Designing a minibinder against an actinomycete transferase

The target was a transferase from Actinomycetes: MSDQDRLYVRTAEFARVAERIEYVNTLTSRLNALPYDDKGSRDALLSEIIGKPVPSSVTVYPPFHTHHGLGIDFGEHVFVNQGCTFMDSMGQGGIRLGDGVLIGPKTNLIATDHPVEASQRSEYLTMASITIEANAWLGAAVTVLPGVTIGRGAVVGAGTVVTKDVPANTLVTGPAACERKRWDDSAT

The starting binder was: SEEMRKEIREILKRMLKIAKEVKTPGDAARLQDLFAQIPPEYHEEFADDLFEVMKAYRERMAQ

Co-folded model of the target and the binder:
Amino acid sequence: MSDQDRLYVRTAEFARVAERIEYVNTLTSRLNALPYDDKGSRDALLSEIIGKPVPSSVTVYPPFHTHHGLGIDFGEHVFVNQGCTFMDSMGQGGIRLGDGVLIGPKTNLIATDHPVEASQRSEYLTMASITIEANAWLGAAVTVLPGVTIGRGAVVGAGTVVTKDVPANTLVTGPAACERKRWDDSAT
Amino acid sequence: SEEMRKEIREILKRMLKIAKEVKTPGDAARLQDLFAQIPPEYHEEFADDLFEVMKAYRERMAQ
Repeated sequence: MSDQDRLYVRTAEFARVAERIEYVNTLTSRLNALPYDDKGSRDALLSEIIGKPVPSSVTVYPPFHTHHGLGIDFGEHVFVNQGCTFMDSMGQGGIRLGDGVLIGPKTNLIATDHPVEASQRSEYLTMASITIEANAWLGAAVTVLPGVTIGRGAVVGAGTVVTKDVPANTLVTGPAACERKRWDDSAT
Repeated sequence: SEEMRKEIREILKRMLKIAKEVKTPGDAARLQDLFAQIPPEYHEEFADDLFEVMKAYRERMAQ
């Protein structure tokens, strides 16, 4: 079962993913060269990157970088500040952002990785989805690692590296994420 | 320091006002810029104020 979270390098599927990534790089390059205030053109390119219409309520400030693109799913009223990178993949490497999520500048969502074992590191990529639930608020320069769910209404302090799920309505700060405060669920 | 805390309280007041009245992406960007001005070591001390800002933003976006 966990092997389905892998993409083996010496396969036709990897070759197709690599071609997709190179194509997406051409799209993000164009996106990042567009005038800042041309949201219409930026959204058109974003929609092509993610393979579906980006909601008109979503704002992504350039520069913005992705990996595969098709694994990215935006909820309504999401705001992504400048300099962010969403390293998504196919299958189990999705990145899902719930309604009202705020992402600070230079934040990285990393749903892909390599095997820990050095002998295997060039043999396959690993992937595990990232979910940022509704109304979560990530500060500047946050890094979220594969497989993490950040719960509804959570707040992640600037500069935090998040390696484990963050419960709903919880403040974590870093640099290694540590729970600092949790509010009651009635805030929903 | 106490001077820093005074500045943070002013930042949080501005954030709350913006969160209650968000109309444009620029308002959301302004929220993020203000949040970035609060040193991370103060986030726990002002966690309830940050939560109030987040709650106001969430309520505004639900309208």

All structures and effects on binding below came from computation rather than experiment.

The first variant combined Phe51Ile and Tyr57Phe. Binder Phe51 had rested against target Trp183 and Ala187, and Tyr57 against target Leu102. For this binder, the pair was predicted to hinder binding and was dropped. No reliable bound arrangement emerged, so contacts could not explain the loss.

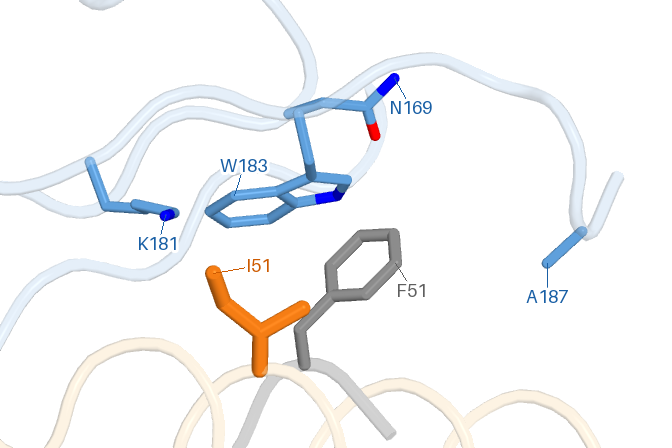
Phe51Ile near target Lys181, Trp183 and Ala187, with the old side chain gray, the new one orange and target residues blue. These views use one predicted model apiece and draw its polar contacts as dashes; the description keeps to bonds found in a majority of the models.

Pro40Gln replaced a proline that only grazed target Ala158. After this replacement, the binder was expected to bind as before, so proline stayed. The glutamine hydrogen-bonded to the backbone of target Ala158 and Gly174 and touched Thr173. Those bonds may only have repaid the cost of shedding water.

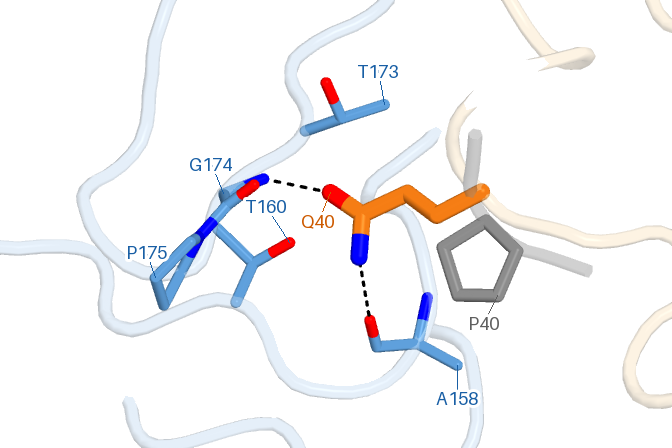
Pro40Gln beside target Ala158, Thr173 and Gly174.

His43Phe changed a histidine in faint contact with target Gly157, Ala158, Leu171 and Thr173. It seemed not to matter for predicted binding and was not kept. The phenyl ring settled against Gly157, Leu171 and Thr173, apparently too small a gain on its own.

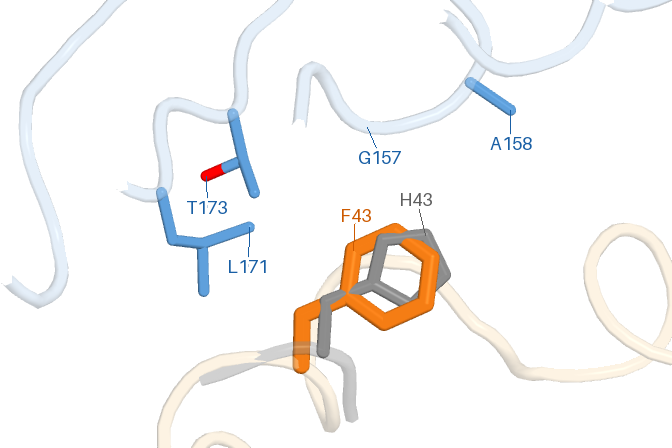
His43Phe beside target Gly157, Leu171 and Thr173.

Ala28Thr enlarged a second-helix residue lying against target Phe79. For this variant, predicted affinity rose relative to the start, making it the current lead. Threonine still touched Phe79, while binder Leu31 reached target Trp137 and binder Gln32 traded its hydrogen bond to Trp137 for one to target Asn81. The benefit may have come from a small resettling of the helix.

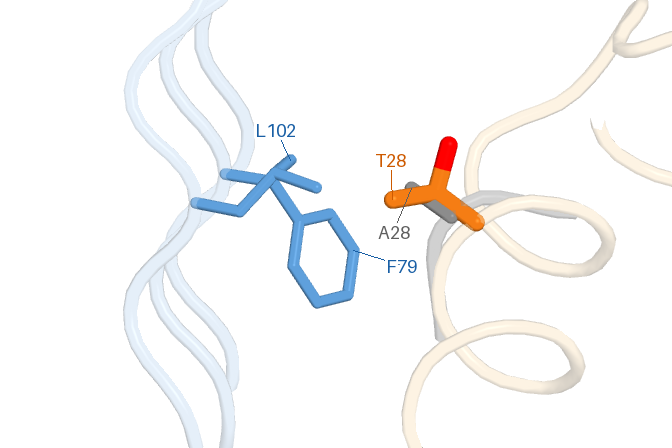
Ala28Thr near target Phe79 and Leu102.

Gln32Asp and Phe51Lys came next. Binder Gln32 had touched target Phe79 and hydrogen-bonded to Asn81 and the Ile103 backbone, while Phe51 lay against target Trp183, Ala187 and Thr188. For this binder, the pair was predicted to help binding greatly, and both joined the current lead. Asp32 hydrogen-bonded to target Asn81 and Trp137, and Lys51 stayed against Trp183. A short carboxylate plausibly suited the amide and indole donors, and lysine's methylenes can lie along an aromatic ring, but neither replacement was tested alone.

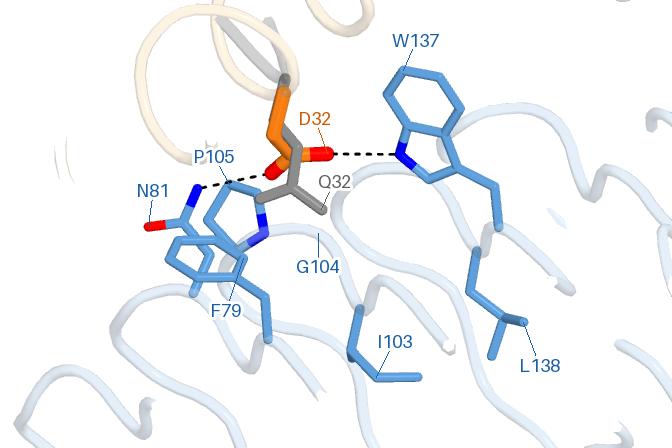
Gln32Asp among target Phe79, Asn81, Ile103 and Trp137.

Phe35Trp and Met54Phe altered two residues touching target Trp137 and Val155, the first also meeting Gly139 and the second Gly153. After these replacements, the binder was expected to bind far more loosely, and the current lead stood. Trp35 additionally reached target Leu138 and Val156, but binder Met15, Ala29 and His43 lost contacts. The larger rings may have propped the surfaces apart.

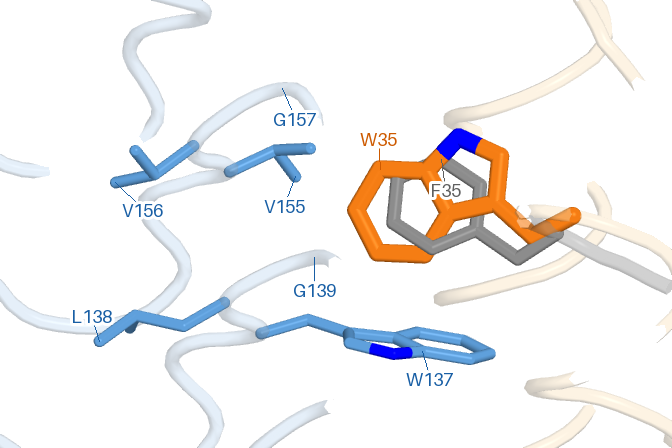
Phe35Trp among target Trp137, Gly139 and Val155.

Pro40Tyr was paired with Arg58Ser, at positions touching target Ala158 and Asn135, respectively. The pair seemed to hurt predicted binding and was discarded. Ser58 still met Asn135, but Tyr40 merely skimmed the target, and binder Phe35 and His43 lost contacts. Perhaps the tyrosine disturbed its neighbours without finding a seat itself.

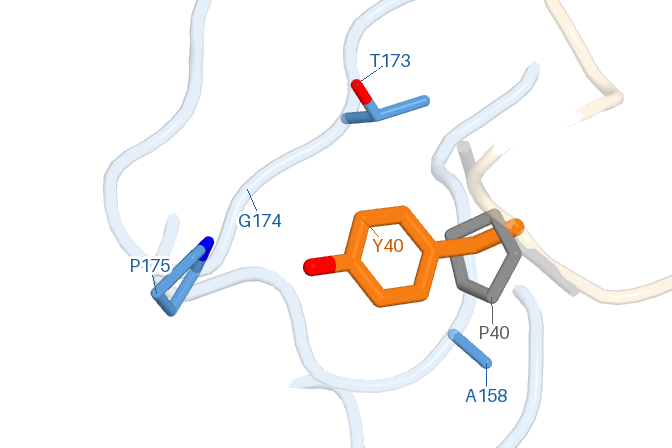
Pro40Tyr beside target Ala158, Thr173 and Gly174.

Ala29Leu and Phe35Gln changed an alanine against target Tyr61 and Phe79 and the ring against target Trp137, Gly139 and Val155. For this variant, computed affinity fell far below that of the current lead. The complex could not be modelled with confidence. Crowding at position 29 or lost hydrophobic contact at 35 were possible causes.

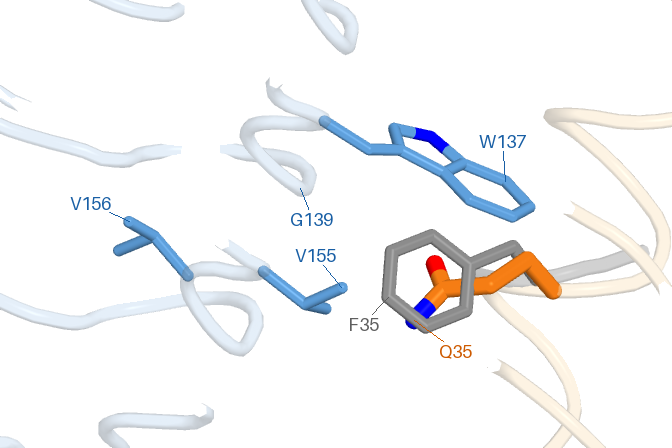
Phe35Gln near target Trp137, Gly139 and Val155.

Another variant combined Thr28Ala, Asp32Gln, His43Leu and Lys51Phe. In that order, the old residues had contacted target Phe79; Asn81 and Trp137; Leu171 and Thr173; and Trp183. For this binder, the set was predicted to be binding-neutral and was not adopted. Gln32 kept a hydrogen bond to Asn81, Leu43 touched Leu171, and binder Asp33 and Leu50 gained contacts. Undoing the earlier gains thus cost surprisingly little. Leu43 may have compensated, though the contacts did not settle this.

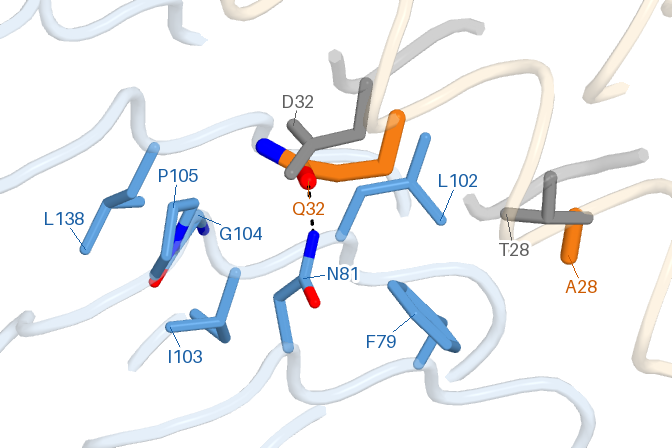
Asp32Gln and Thr28Ala near target Phe79, Asn81 and Leu102.

Pro40Gln, His43Phe, Lys55Asp and Arg58Gly were then made together. Binder Pro40 had touched target Ala158, His43 target Leu171 and Thr173, and Arg58 target Asn135, while Lys55 had no lasting partner. After these replacements, the binder was expected to bind tighter and became the current lead. Gln40 hydrogen-bonded to the Ala158 backbone, and both it and Phe43 lay against target Gly157 and Thr173. Asp55 found no stable contact, and Gly58 hardly reached Asn135. Since Gln40 and Phe43 had each been neutral in the starting binder, the gain could have reflected their cooperation, the changed background, or positions 55 and 58.

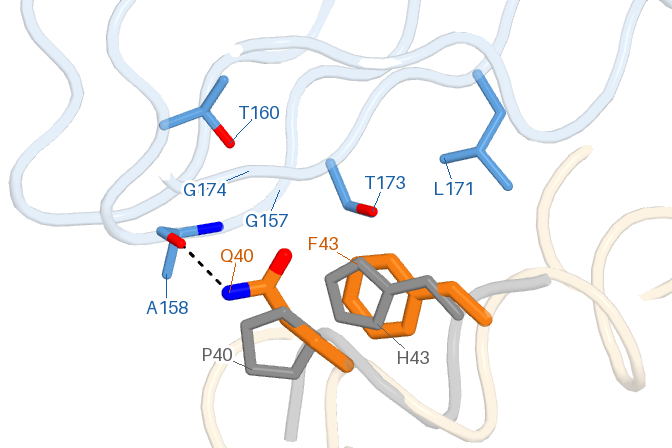
His43Phe and Pro40Gln beside target Gly157, Ala158, Leu171 and Thr173.

Pro25Lys, Thr28Asp, Ala47Ile and Met54Asn followed. Binder Pro25 had met target Thr59, Thr28 target Phe79, Ala47 target Lys181 and Trp183, and Met54 target Gly153 and Val155. The set seemed to hurt predicted binding badly and was dropped. No dependable placement was found, so one could only infer that charge, polarity or bulk disrupted these largely nonpolar contacts.

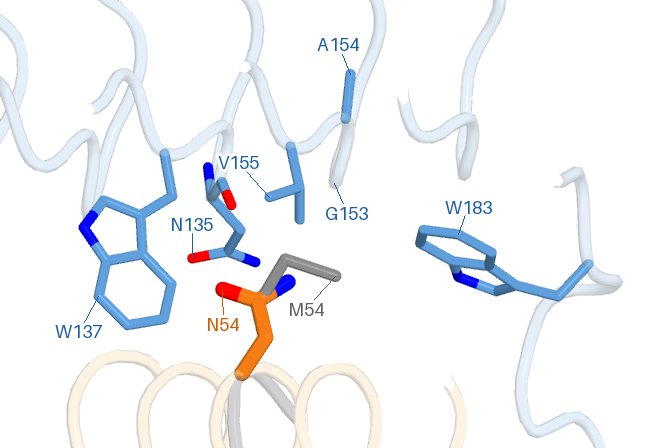
Met54Asn near target Trp137, Gly153 and Val155.

Tyr57Ser removed a third-helix ring that leaned on target Leu102. For this variant, predicted affinity fell sharply relative to the current lead, so tyrosine stayed. Serine made no persistent contact with the target. As a lone replacement, it suggested that covering Leu102 with a large side chain mattered considerably.

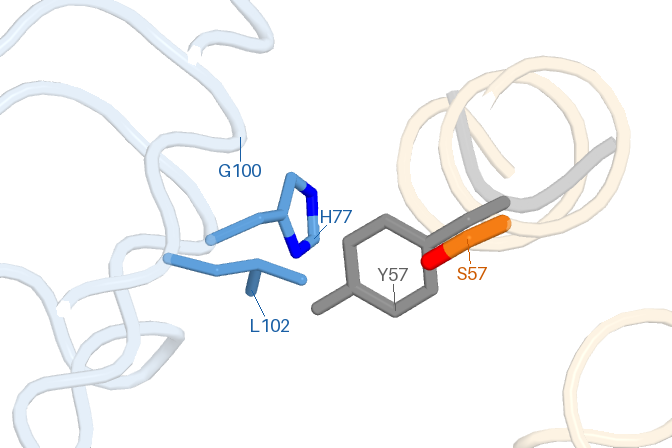
Tyr57Ser near target His77, Gly100 and Leu102.

Glu44Tyr and Ala47Trp replaced a glutamate against target Arg180 and the alanine against target Lys181 and Trp183. For this binder, the pair was predicted to hinder binding severely and was rejected. Tyr44 still met Arg180 and Trp47 additionally reached target Val155 and Leu171, but binder Asp48 lost its salt bridge to Lys181 and hydrogen bond to Trp183. The added bulk probably displaced that polar anchor.

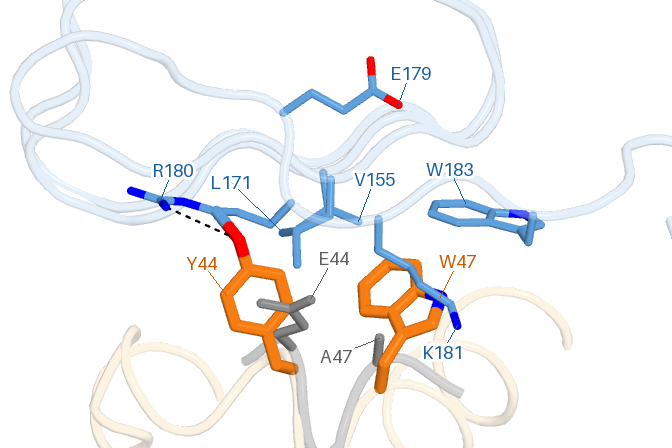
Ala47Trp and Glu44Tyr among target Leu171, Arg180, Lys181 and Trp183.

Glu44Gln and Lys51Gln neutralized the residues touching target Arg180 and Trp183. After these replacements, the binder was expected to bind much more loosely, and neither was kept. Both glutamines retained those partners, and Gln44 added a hydrogen bond to the Arg180 backbone, but binder Met54 left target Gly153 and Val155. That loss, or weaker attraction to the positive Arg180, may have been responsible.

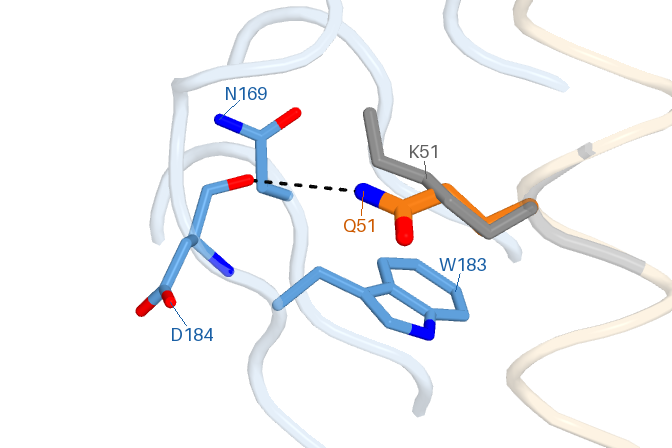
Lys51Gln beside target Asn169, Trp183 and Asp184.

Asp32Tyr, Gln40Thr, Glu44Asp and Met54Ser were combined. Binder Asp32 had hydrogen-bonded to target Asn81 and Trp137, and Gln40 to target Ala158, while Glu44 touched target Arg180 and Met54 target Gly153 and Val155. The set seemed to hurt predicted binding and was set aside. Tyr32 made extensive contacts, including hydrogen bonds to the target backbone from Leu102 to Gly104. However, Thr40 lacked the Ala158 bond, Ser54 shifted to Trp137, and binder Ala29, Leu31 and Phe35 lost contacts, which together probably outweighed the gains.

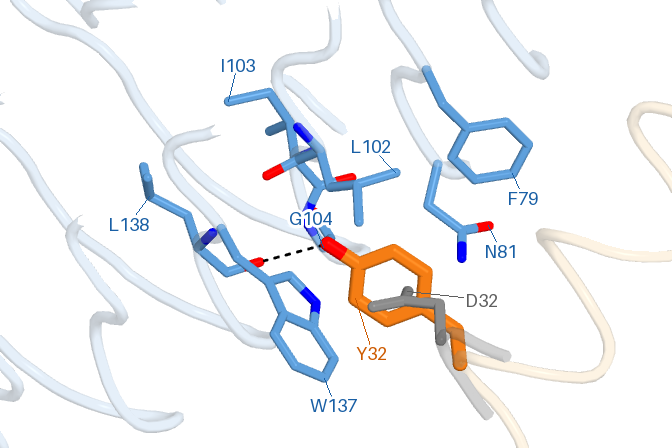
Asp32Tyr among target Phe79, Leu102, Gly104 and Trp137.

The best design overall carried Ala28Thr, Gln32Asp, Pro40Gln, His43Phe, Phe51Lys, Lys55Asp and Arg58Gly. Its interface was confidently modelled, and its predicted binding was far better than the start's.

Its sequence was: SEEMRKEIREILKRMLKIAKEVKTPGDTARLDDLFAQIPQEYFEEFADDLKEVMDAYGERMAQ

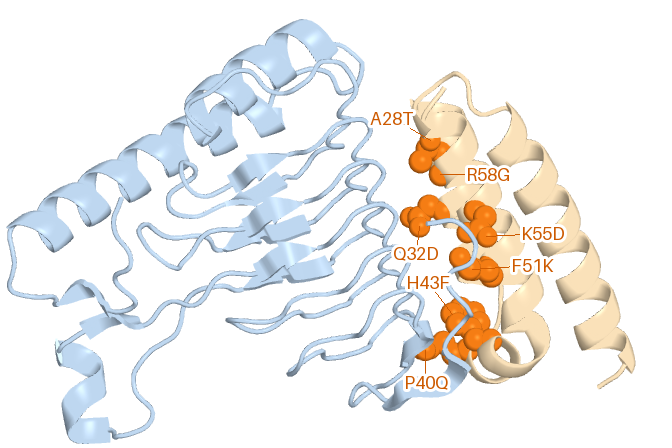
The final complex, with the target pale blue, the binder pale orange and side chains differing from the start as orange spheres.

For this target, the predictions favored a binder with moderately sized hydrophobic residues, Leu31, Phe35 and Met54, over the target patch around Trp137 and Val155. They also favored a large side chain over target Leu102, where binder Tyr57 had the clearest individual support, and threonine at binder position 28 against target Phe79.

Around these, the favored binder had a hydrogen-bond acceptor, Asp32, facing target Asn81 and Trp137, with Gln40 and Phe43 by target Gly157 and Thr173. Its acidic Glu44 and Asp48 faced target Arg180 and Lys181, and its small Ala47 and long Lys51 lay against target Trp183. Most of these preferences came from combined replacements, and an alternative set at positions 28, 32, 43 and 51 did about as well.

The predictions disfavored cutting Tyr57 down to serine, and variants that added bulk at 35, 47 or 54, made 35 or 54 polar, or replaced Glu44. Extra contacts at one position repeatedly failed to pay when established ones were lost elsewhere.